Biochemist: A lone cysteine sits in the binding site of our target, a GyrI-like small molecule binding domain-containing protein from Clostridium.

The target sequence is: MRSINVYKEIVFSNLIKISLNGCKDDIIPEVKSFYSCLKEKGIDTYPQIATNKMVKSVNDVSVEESEIYVVSSEDGLKKVEGLYKTYEELMWENVVMLEYNGVLLEFQNAVKELKQYIEKNNMKTISGFYTYIPHEIKGSDIFSRKIDMNCFVKIEQE

The starting minibinder, 83 residues long, is: RDRERERPRSPRNRNRPSVRFYDRDGDFAKEQPLKPQKSDDSIALFIALNMFFGEPLNMPGGELFTDEELEKIMLDYLEKFRQ

Structure prediction before any mutation:
């Protein structure tokens, strides 16, 4: 159901990145526009890796930073050249990862366990937490179906 | 060994993207294949799940939502992305 593992490296290939700033309502249309652009160009997409954190308050509205990396292909990277930042290969080094298989609603409890593990082992996080889902999510029954979800964070090397 | 260990490029030339994992000692641990997200509904679900969980993951204080709140928020995001 769940495990917590430390990896020296995890390596993704052919990533297309978007960085977004704004409140949650402003970010959603930009993400939709991003995916519409990829779809219009006929770019195959695979699971995204994403993180989001609140960074400041502007006029009493919370502003968040979001990073989204979409896995694609060499062809996909060429089709977006100049529009988005791309990576032929990207490594996250020194990560602790929760590997979860279970129902969606219990995922937050598994993340709490990851945070407790980090604290118990005196690890120092140096990034936001990233999530990705390695499988395609289909169907109307997302809340009763078991899904694989991974959550990782970079830690300081000792 | 002052250089990165030789890692095979995609042997199937990008038709089956995967994530490669290297353990604490730097040894290959596993390869996890990734599945394409092709339908509009699958993409919307993917975005909603990742953006929704990003907020509570990066906030101090731990758990932010009851199961009922979480379900409602997820359904609201799915509706917004499907429009």
């Amino acid at each position: 159901m769940r495990s917590i593992n430390v990896y020296k490296e995890i390596v993704f290939s052919n990533l297309i990145k978007i960085s977004l700033n704004g409140c949650k309502d402003d970010i959603i249309p930009e993400v939709k526009s991003f995916y519409s652009c990829l779809k219009e160009k006929g770019i195959d997409t695979y699971p995204q890796i994403a993180t989001n954190k609140m960074v400041k308050s502007v006029n009493d509205v919370s502003v968040e930073e979001s990073e989204i990396y979409v896995v694609s292909s060499e062809d996909g990277l060429k089709k977006v050249e100049g529009l988005y930042k791309t990576y032929e290969e990207l490594m996250w080094e020194n990560v602790v990862m929760l590997e979860y298989n279970g129902v969606l609603l219990e995922f937050q409890n598994a993340v709490k366990e990851l945070k407790q593990y980090i604290e118990k082992n005196n690890m120092k996080t140096i990034s936001g937490f990233y999530t990705y889902i390695p499988h395609e999510i289909k169907g109307s029954d997302i809340f009763s179906r078991k899904i694989d979800m991974n959550c990782f964070v970079k830690i300081e090397q000792e | 060994r002052d250089r990165e260990r030789e890692r095979p490029r995609s042997p199937r030339n990008r038709n089956r993207p995967s994530v490669r994992f290297y353990d604490r000692d730097g040894d290959f641990a596993k390869e996890q294949p990734l599945k394409p997200q092709k339908s509009d509904d699958s993409i919307a679900l993917f975005i909603a799940l990742n953006m929704f969980f990003g907020e509570p993951l990066n906030m101090p204080g731990g758990e932010l939502f009851t199961d009922e709140e979480l379900e409602k928020i997820m359904l609201d995001y799915l509706e917004k992305f499907r429009q």

Structural biologist: Every structure and binding outcome here is computed, not measured. Each candidate is compared with the baseline, the best design so far. Swapped residues are the binder's, and the residues they touch are the target's.

Biochemist: How does Pro36→Leu/Leu49→Val change binding?

Structural biologist: Loop residue Pro36 rests on Tyr46, and Leu49, in the first helix, on Leu104 and Ile133. Predicted binding stays about as it is. Both replacements keep those partners, leucine adding Asp44 and valine Met149, so these nonpolar exchanges seem tolerated.

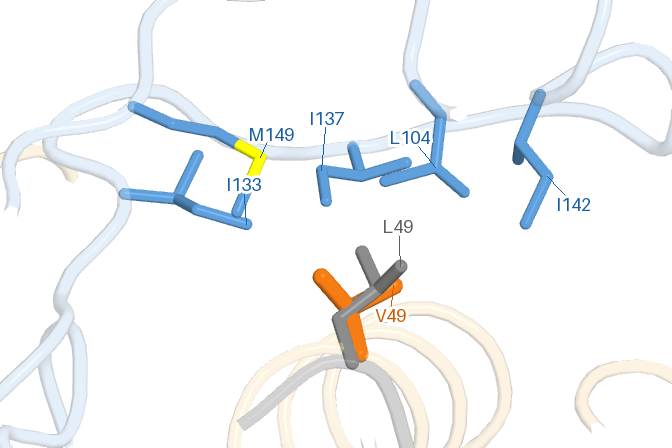
Leu49→Val near target Leu104, Ile133 and Met149, with the old side chain gray, the new orange and target residues blue. Only one of the repeated predictions is pictured each time, with dashes for its possible hydrogen bonds; the text counts only contacts that most of the models share.

Biochemist: Summarise the consequence of Pro17→Ala/Arg24→Phe/Glu55→Asp.

Structural biologist: In loops, Pro17 touches Tyr46 and Arg24 touches Val6; helical Glu55 forms a salt bridge with Lys24. Modelled binding is essentially unaltered. Alanine keeps Tyr46, phenylalanine grazes Lys8, and the shorter aspartate loses the bridge, which appears dispensable.

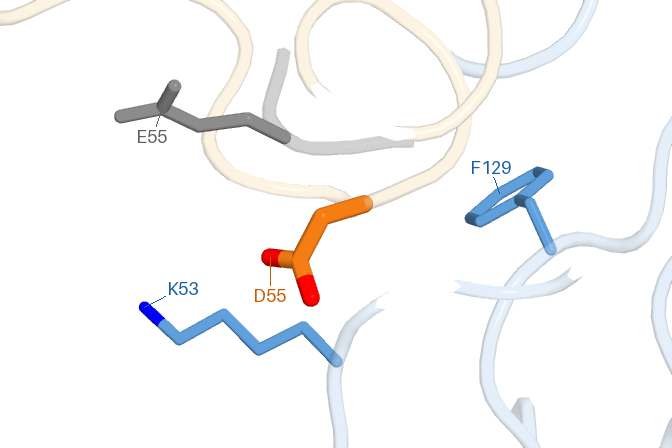
Glu55→Asp near target Lys53 and Phe129, with the old binder overlaid on the new pose.

Biochemist: What's the likely effect of Gly26→Glu/Phe53→Tyr/Phe81→Leu?

Structural biologist: Loop Gly26 grazes Lys8. In the helices, Phe53 meets Leu104, Phe107 and Met149, and Phe81 meets Ile28, Val31 and Lys32. Likely a large loss in binding. No reliable pose emerges; burying a hydroxyl or shrinking a hydrophobic contact might be responsible.

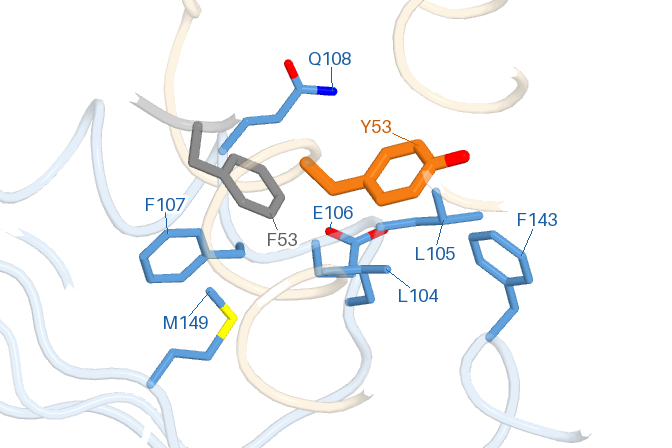
Phe53→Tyr overlaid on the earlier pose, near target Leu104, Phe107 and Met149.

Biochemist: What does Tyr22→Phe/Arg24→Glu do?

Structural biologist: Tyr22, in the first strand, pairs its backbone with Lys8 and Glu9 and lies against Glu9 and Val11; Arg24 touches Val6. Computed binding hardly moves. Those contacts persist, suggesting neither the hydroxyl nor the positive charge is needed.

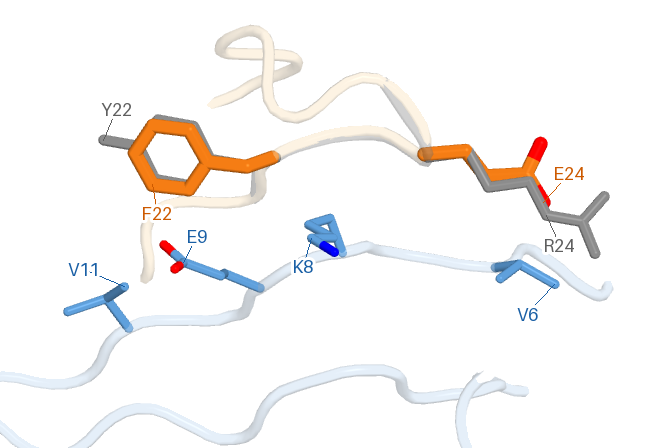
Tyr22→Phe/Arg24→Glu beside target Val6, Lys8, Glu9 and Val11.

Biochemist: Sum up Arg14→Tyr/Pro33→Tyr/Glu55→Trp.

Structural biologist: Loop Arg14 bridges to Glu74, Pro33 in the second strand brushes Pro134, and Glu55 bridges to Lys24 near like-charged Glu64. Much the same predicted binding. Tyr14 has no stable partner, Tyr33 stays marginal and Trp55 finds Met54, so neither bridge looks essential.

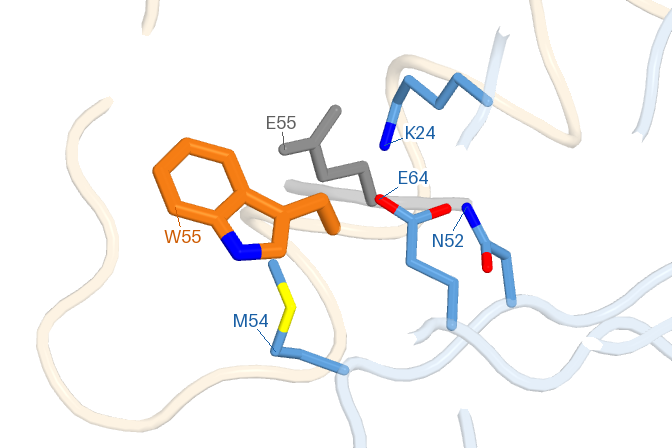
Glu55→Trp among target Lys24, Met54 and Glu64.

Biochemist: What should we expect from Tyr22→Arg/Met51→Phe/Phe53→Asn?

Structural biologist: Tyr22 pairs with the target's strand, helical Met51 touches Ile27, and Phe53 occupies the patch around Phe107. Likely a large loss. The binder cannot be placed reliably. Polar asparagine may suit that greasy patch poorly, but any of these swaps could contribute.

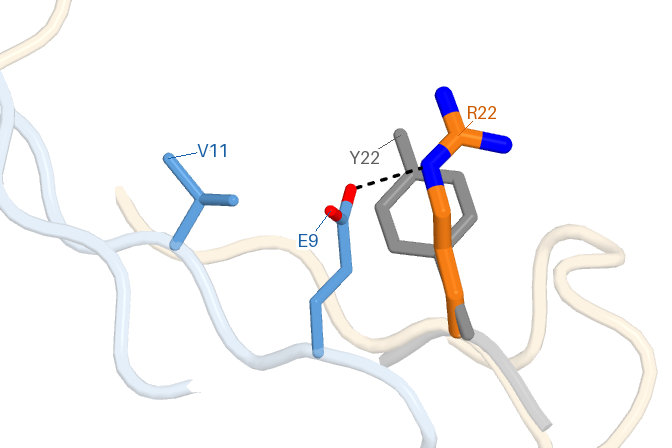
Tyr22→Arg with target Glu9 and Val11.

Biochemist: Explain how Val19→Gln/Phe21→Trp changes binding.

Structural biologist: On the first strand, Val19 contacts Phe12, while Phe21 nestles against Tyr7, Ile10 and Met97. The pair sharply erodes predicted binding. Without a trustworthy pose, I can only infer that added polarity or bulk disrupts a snug hydrophobic fit.

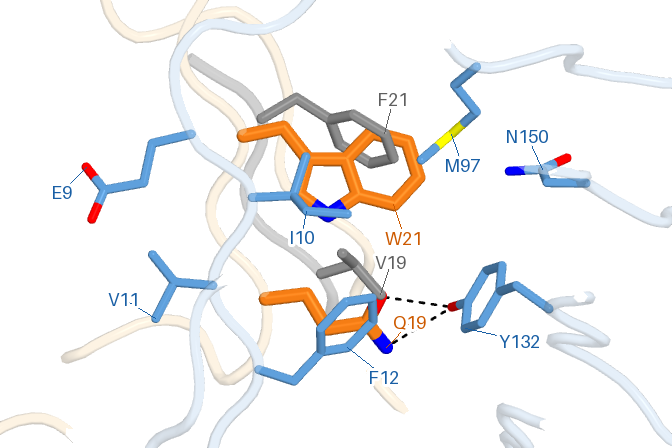
Val19→Gln/Phe21→Trp with target Ile10, Phe12 and Met97.

Biochemist: What follows from Pro33→Ile/Leu57→Ile?

Structural biologist: Pro33 skims Pro134. Helical Leu57 touches Val111, Phe129 and that cysteine, Cys151, and its backbone hydrogen-bonds to Lys115. Roughly unaltered binding is predicted. Ile33 remains peripheral, yet Ile57 holds no steady contact, so the contacts don't explain this result.

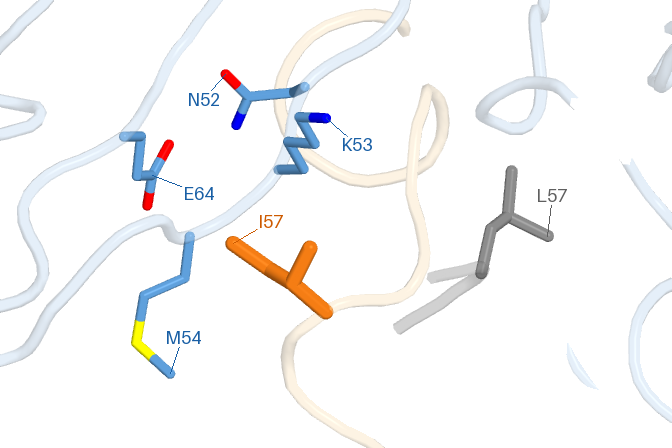
Leu57→Ile near target Asn52, Lys53 and Met54, with the old binder overlaid on the new pose.

Biochemist: What's the likely effect of Lys35→Thr/Ile47→Gln/Glu71→Lys?

Structural biologist: Loop Lys35 pairs backbones with Pro134 and touches His135. Ile47, in the first helix, meets Val31 and Tyr35; Glu71, in the second, meets Phe143. Likely a large gain, and this becomes the baseline. Those contacts survive, while Thr35 adds a hydrogen bond to Glu136's backbone and Lys71 reaches Leu105. Threonine may steady the adjoining loops, though no swap can take sole credit.

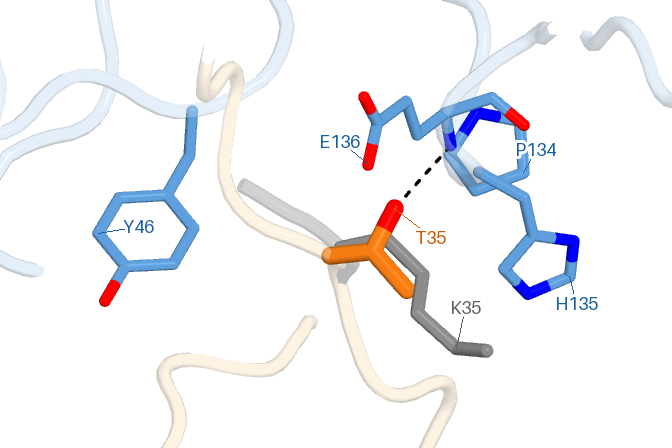
Lys35→Thr beside target Pro134, His135 and Glu136.

Biochemist: How does Phe21→His/Phe81→Trp affect binding?

Structural biologist: Phe21 sits against Tyr7, Ile10 and Met97, and Phe81 against Ile28, Val31 and Lys32. It greatly weakens modelled binding. The pose shifts, with His21 moving to Val11 and Ser13, while Trp81 keeps its partners and adds Tyr35. Losing the strand's hydrophobic anchor is a plausible cause.

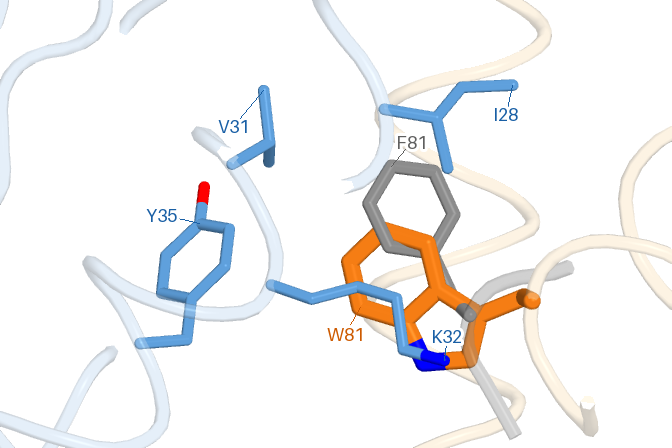
Phe81→Trp against target Ile28, Val31, Lys32 and Tyr35.

Biochemist: Summarise Tyr22→Phe/Gln47→Gly.

Structural biologist: Tyr22 lies along Glu9 and Val11, and Gln47 against Val31 and Tyr35. Reduced binding is predicted. Phe22 preserves the strand pairing, but Gly47 merely grazes Gln48. Since Phe22 is tolerated in an earlier candidate, suspicion falls on glycine, which removes packing and can loosen helices.

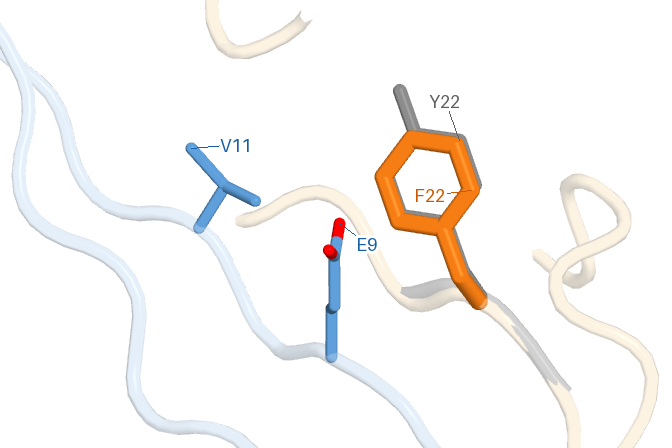
Tyr22→Phe beside target Glu9 and Val11.

Biochemist: What's expected of Lys30→Phe/Ile43→Phe/Gly62→Glu?

Structural biologist: Strand residue Lys30 bridges to Glu99, helical Ile43 touches Tyr35, and loop Gly62 brushes Lys112. Likely no real change. Phe30 finds Tyr7, Phe43 leaves Tyr35, and Glu62 hydrogen-bonds to Gln116 but approaches like-charged Glu119. Gains and losses may cancel.

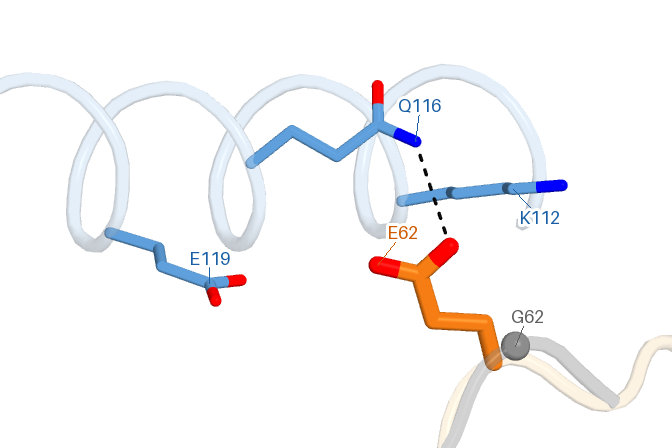
Gly62→Glu near target Lys112, Gln116 and Glu119.

Biochemist: What does Leu45→Gly/Leu70→Met/Lys80→Met do?

Structural biologist: All are helical. Leu45 touches Ile137 and Ile142, Leu70 touches Leu105 and Gln108, and Lys80 bridges to Asp25 while contacting Ile28 and Lys32. Predicted binding drops steeply. In a shifted pose, Gly45 loses its partners, Met70 keeps its own, and Met80 retains only Ile28. Lost packing and lost charge pairing could both matter.

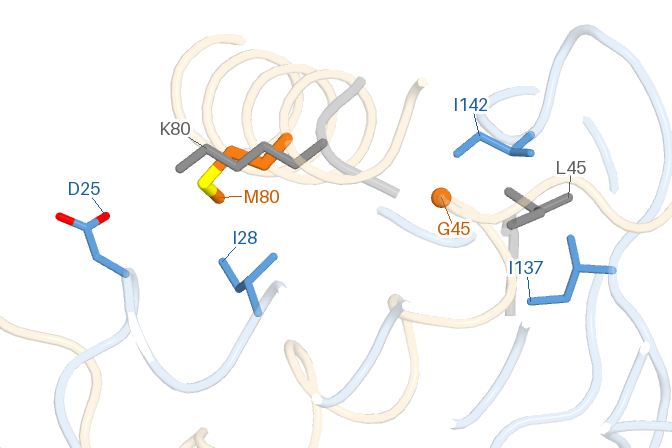
Leu45→Gly/Lys80→Met with target Asp25, Ile28, Ile137 and Ile142.

Biochemist: And the consequence of Phe53→Ala/Pro56→Val?

Structural biologist: In the baseline's first helix, Phe53 contacts Leu104, Phe107, Ile133 and Met149, and Pro56 contacts Phe107 and Gln108. Enhanced binding is predicted, making this the baseline. Ala53 touches Phe107 and Thr131, while Val56 adds Val111. The ring is evidently dispensable in this pairing, and replacing proline may relax the helix, but the effects aren't separated.

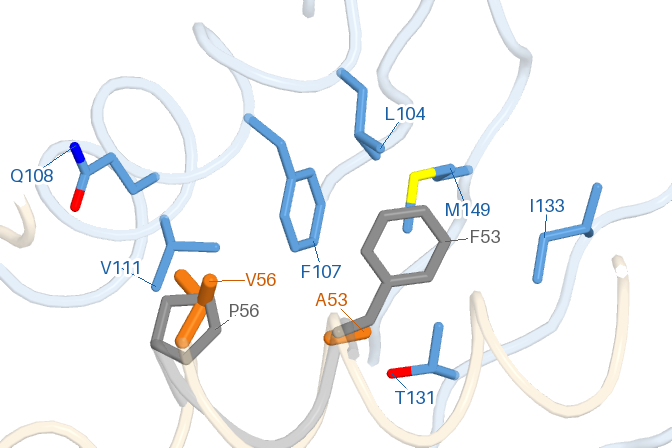
Phe53→Ala/Pro56→Val against target Phe107, Gln108, Val111 and Thr131.

Biochemist: What's likely with Ile43→Phe/Leu57→Trp?

Structural biologist: Ile43 rests on Tyr35, and Leu57 on Val111, Phe129 and Cys151. Little change is expected. Phe43 adds Val31; Trp57 keeps Phe129 but otherwise leans on Lys115 and Val153. Extra bulk seems to fit without helping.

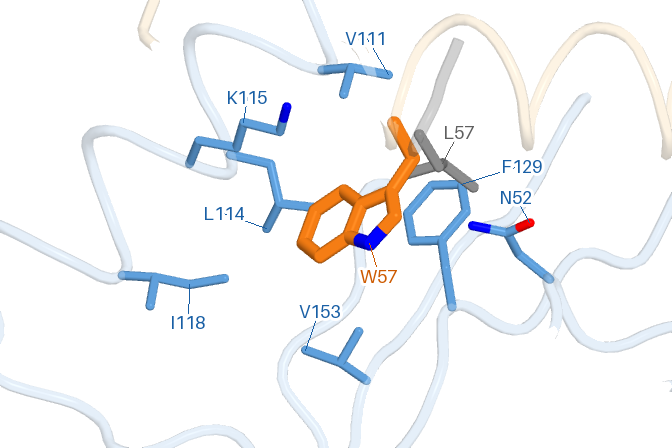
Leu57→Trp among target Lys115, Phe129 and Val153.

Biochemist: How does Pro17→Lys/Leu34→Lys change things?

Structural biologist: Pro17 touches Tyr46, and loop residue Leu34 tucks against Val71, Tyr132 and Pro134. It severely erodes computed binding. Lys17 only skims Ser13, Lys34 has no lasting partner, and the binder shifts, losing hydrogen bonds from its Gln32 and Thr35. Charge probably suits these nonpolar contacts poorly.

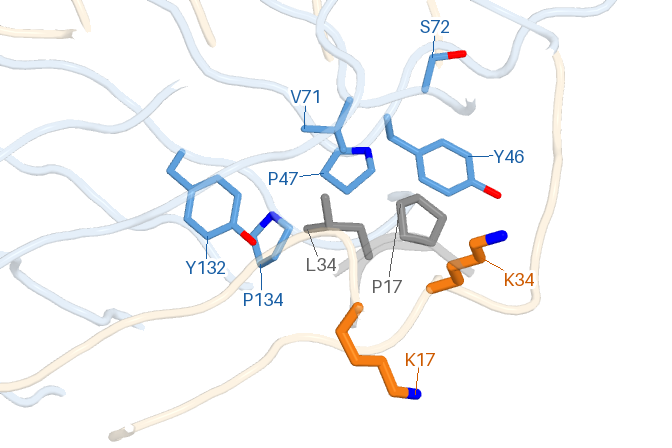
Pro17→Lys/Leu34→Lys with target Tyr46, Val71, Tyr132 and Pro134.

Biochemist: Sum up Val19→Ala/Arg20→Met/Asn58→Thr.

Structural biologist: Val19 touches Phe12 and Tyr132, Arg20 pairs backbones with Val11 and bridges to Glu89, and helical Asn58 grazes Asn52. Predicted binding is about the same. Ala19 keeps Phe12, Met20 keeps only the backbone pairing, and Thr58 makes no steady contact. That pairing may matter more than the bridge.

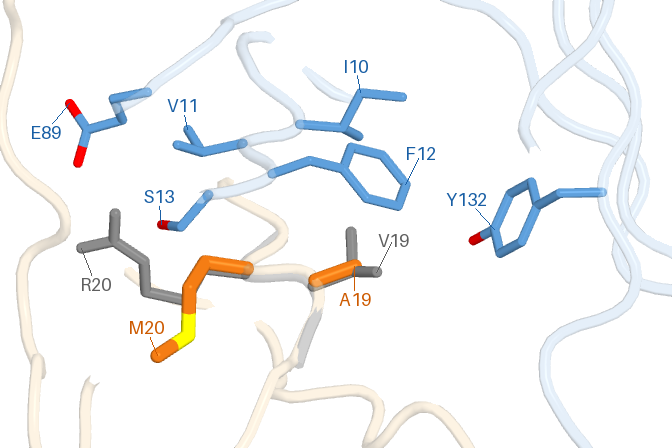
Val19→Ala/Arg20→Met beside target Val11, Phe12, Glu89 and Tyr132.

Biochemist: Which candidate ranks highest overall?

Structural biologist: The one carrying Lys35→Thr/Ile47→Gln/Glu71→Lys and Phe53→Ala/Pro56→Val. Its predicted binding is far better than the start's, with a confidently modelled interface.

Its sequence is: RDRERERPRSPRNRNRPSVRFYDRDGDFAKEQPLTPQKSDDSIALFQALNMFAGEVLNMPGGELFTDEELKKIMLDYLEKFRQ

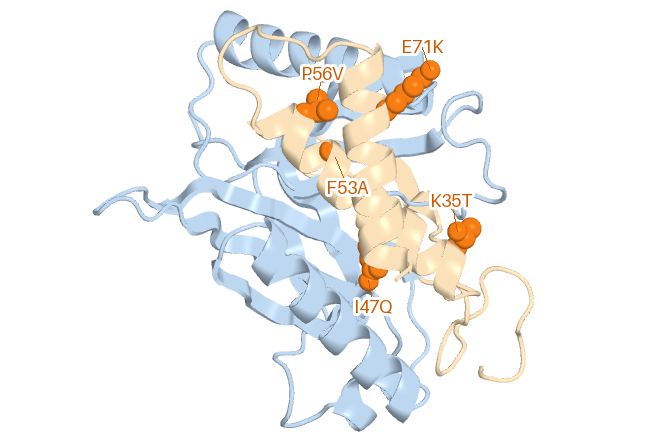
The final complex, with the target pale blue, the binder pale orange and side chains that differ from the start as orange spheres.

Biochemist: So what does this target want from a binder?

Structural biologist: The predictions favor a strand at binder positions 20 to 22 pairing with target Lys8, Glu9 and Val11, with phenylalanine at 21 and a small nonpolar residue at 19. Beside the target's Pro134 loop, they favor binder Leu34 for packing, with Gln32 and Thr35 for hydrogen bonds.

In the binder's helices, they favor nonpolar side chains at 45 and 49 against target Ile137 and Leu104, alanine at 53 together with valine at 56 against target Phe107, and phenylalanine at 81 against target Ile28 and Val31. Binder Gln47, Lys71 and Lys80 complete that combination, whereas salt bridges from positions 14, 20, 30 and 55 look optional.

They disfavor candidates with glycine at binder 45 or 47, lysines at 17 and 34, histidine or tryptophan at 21, or a polar group at 53. Because these swaps all come in combinations, each warning remains an inference.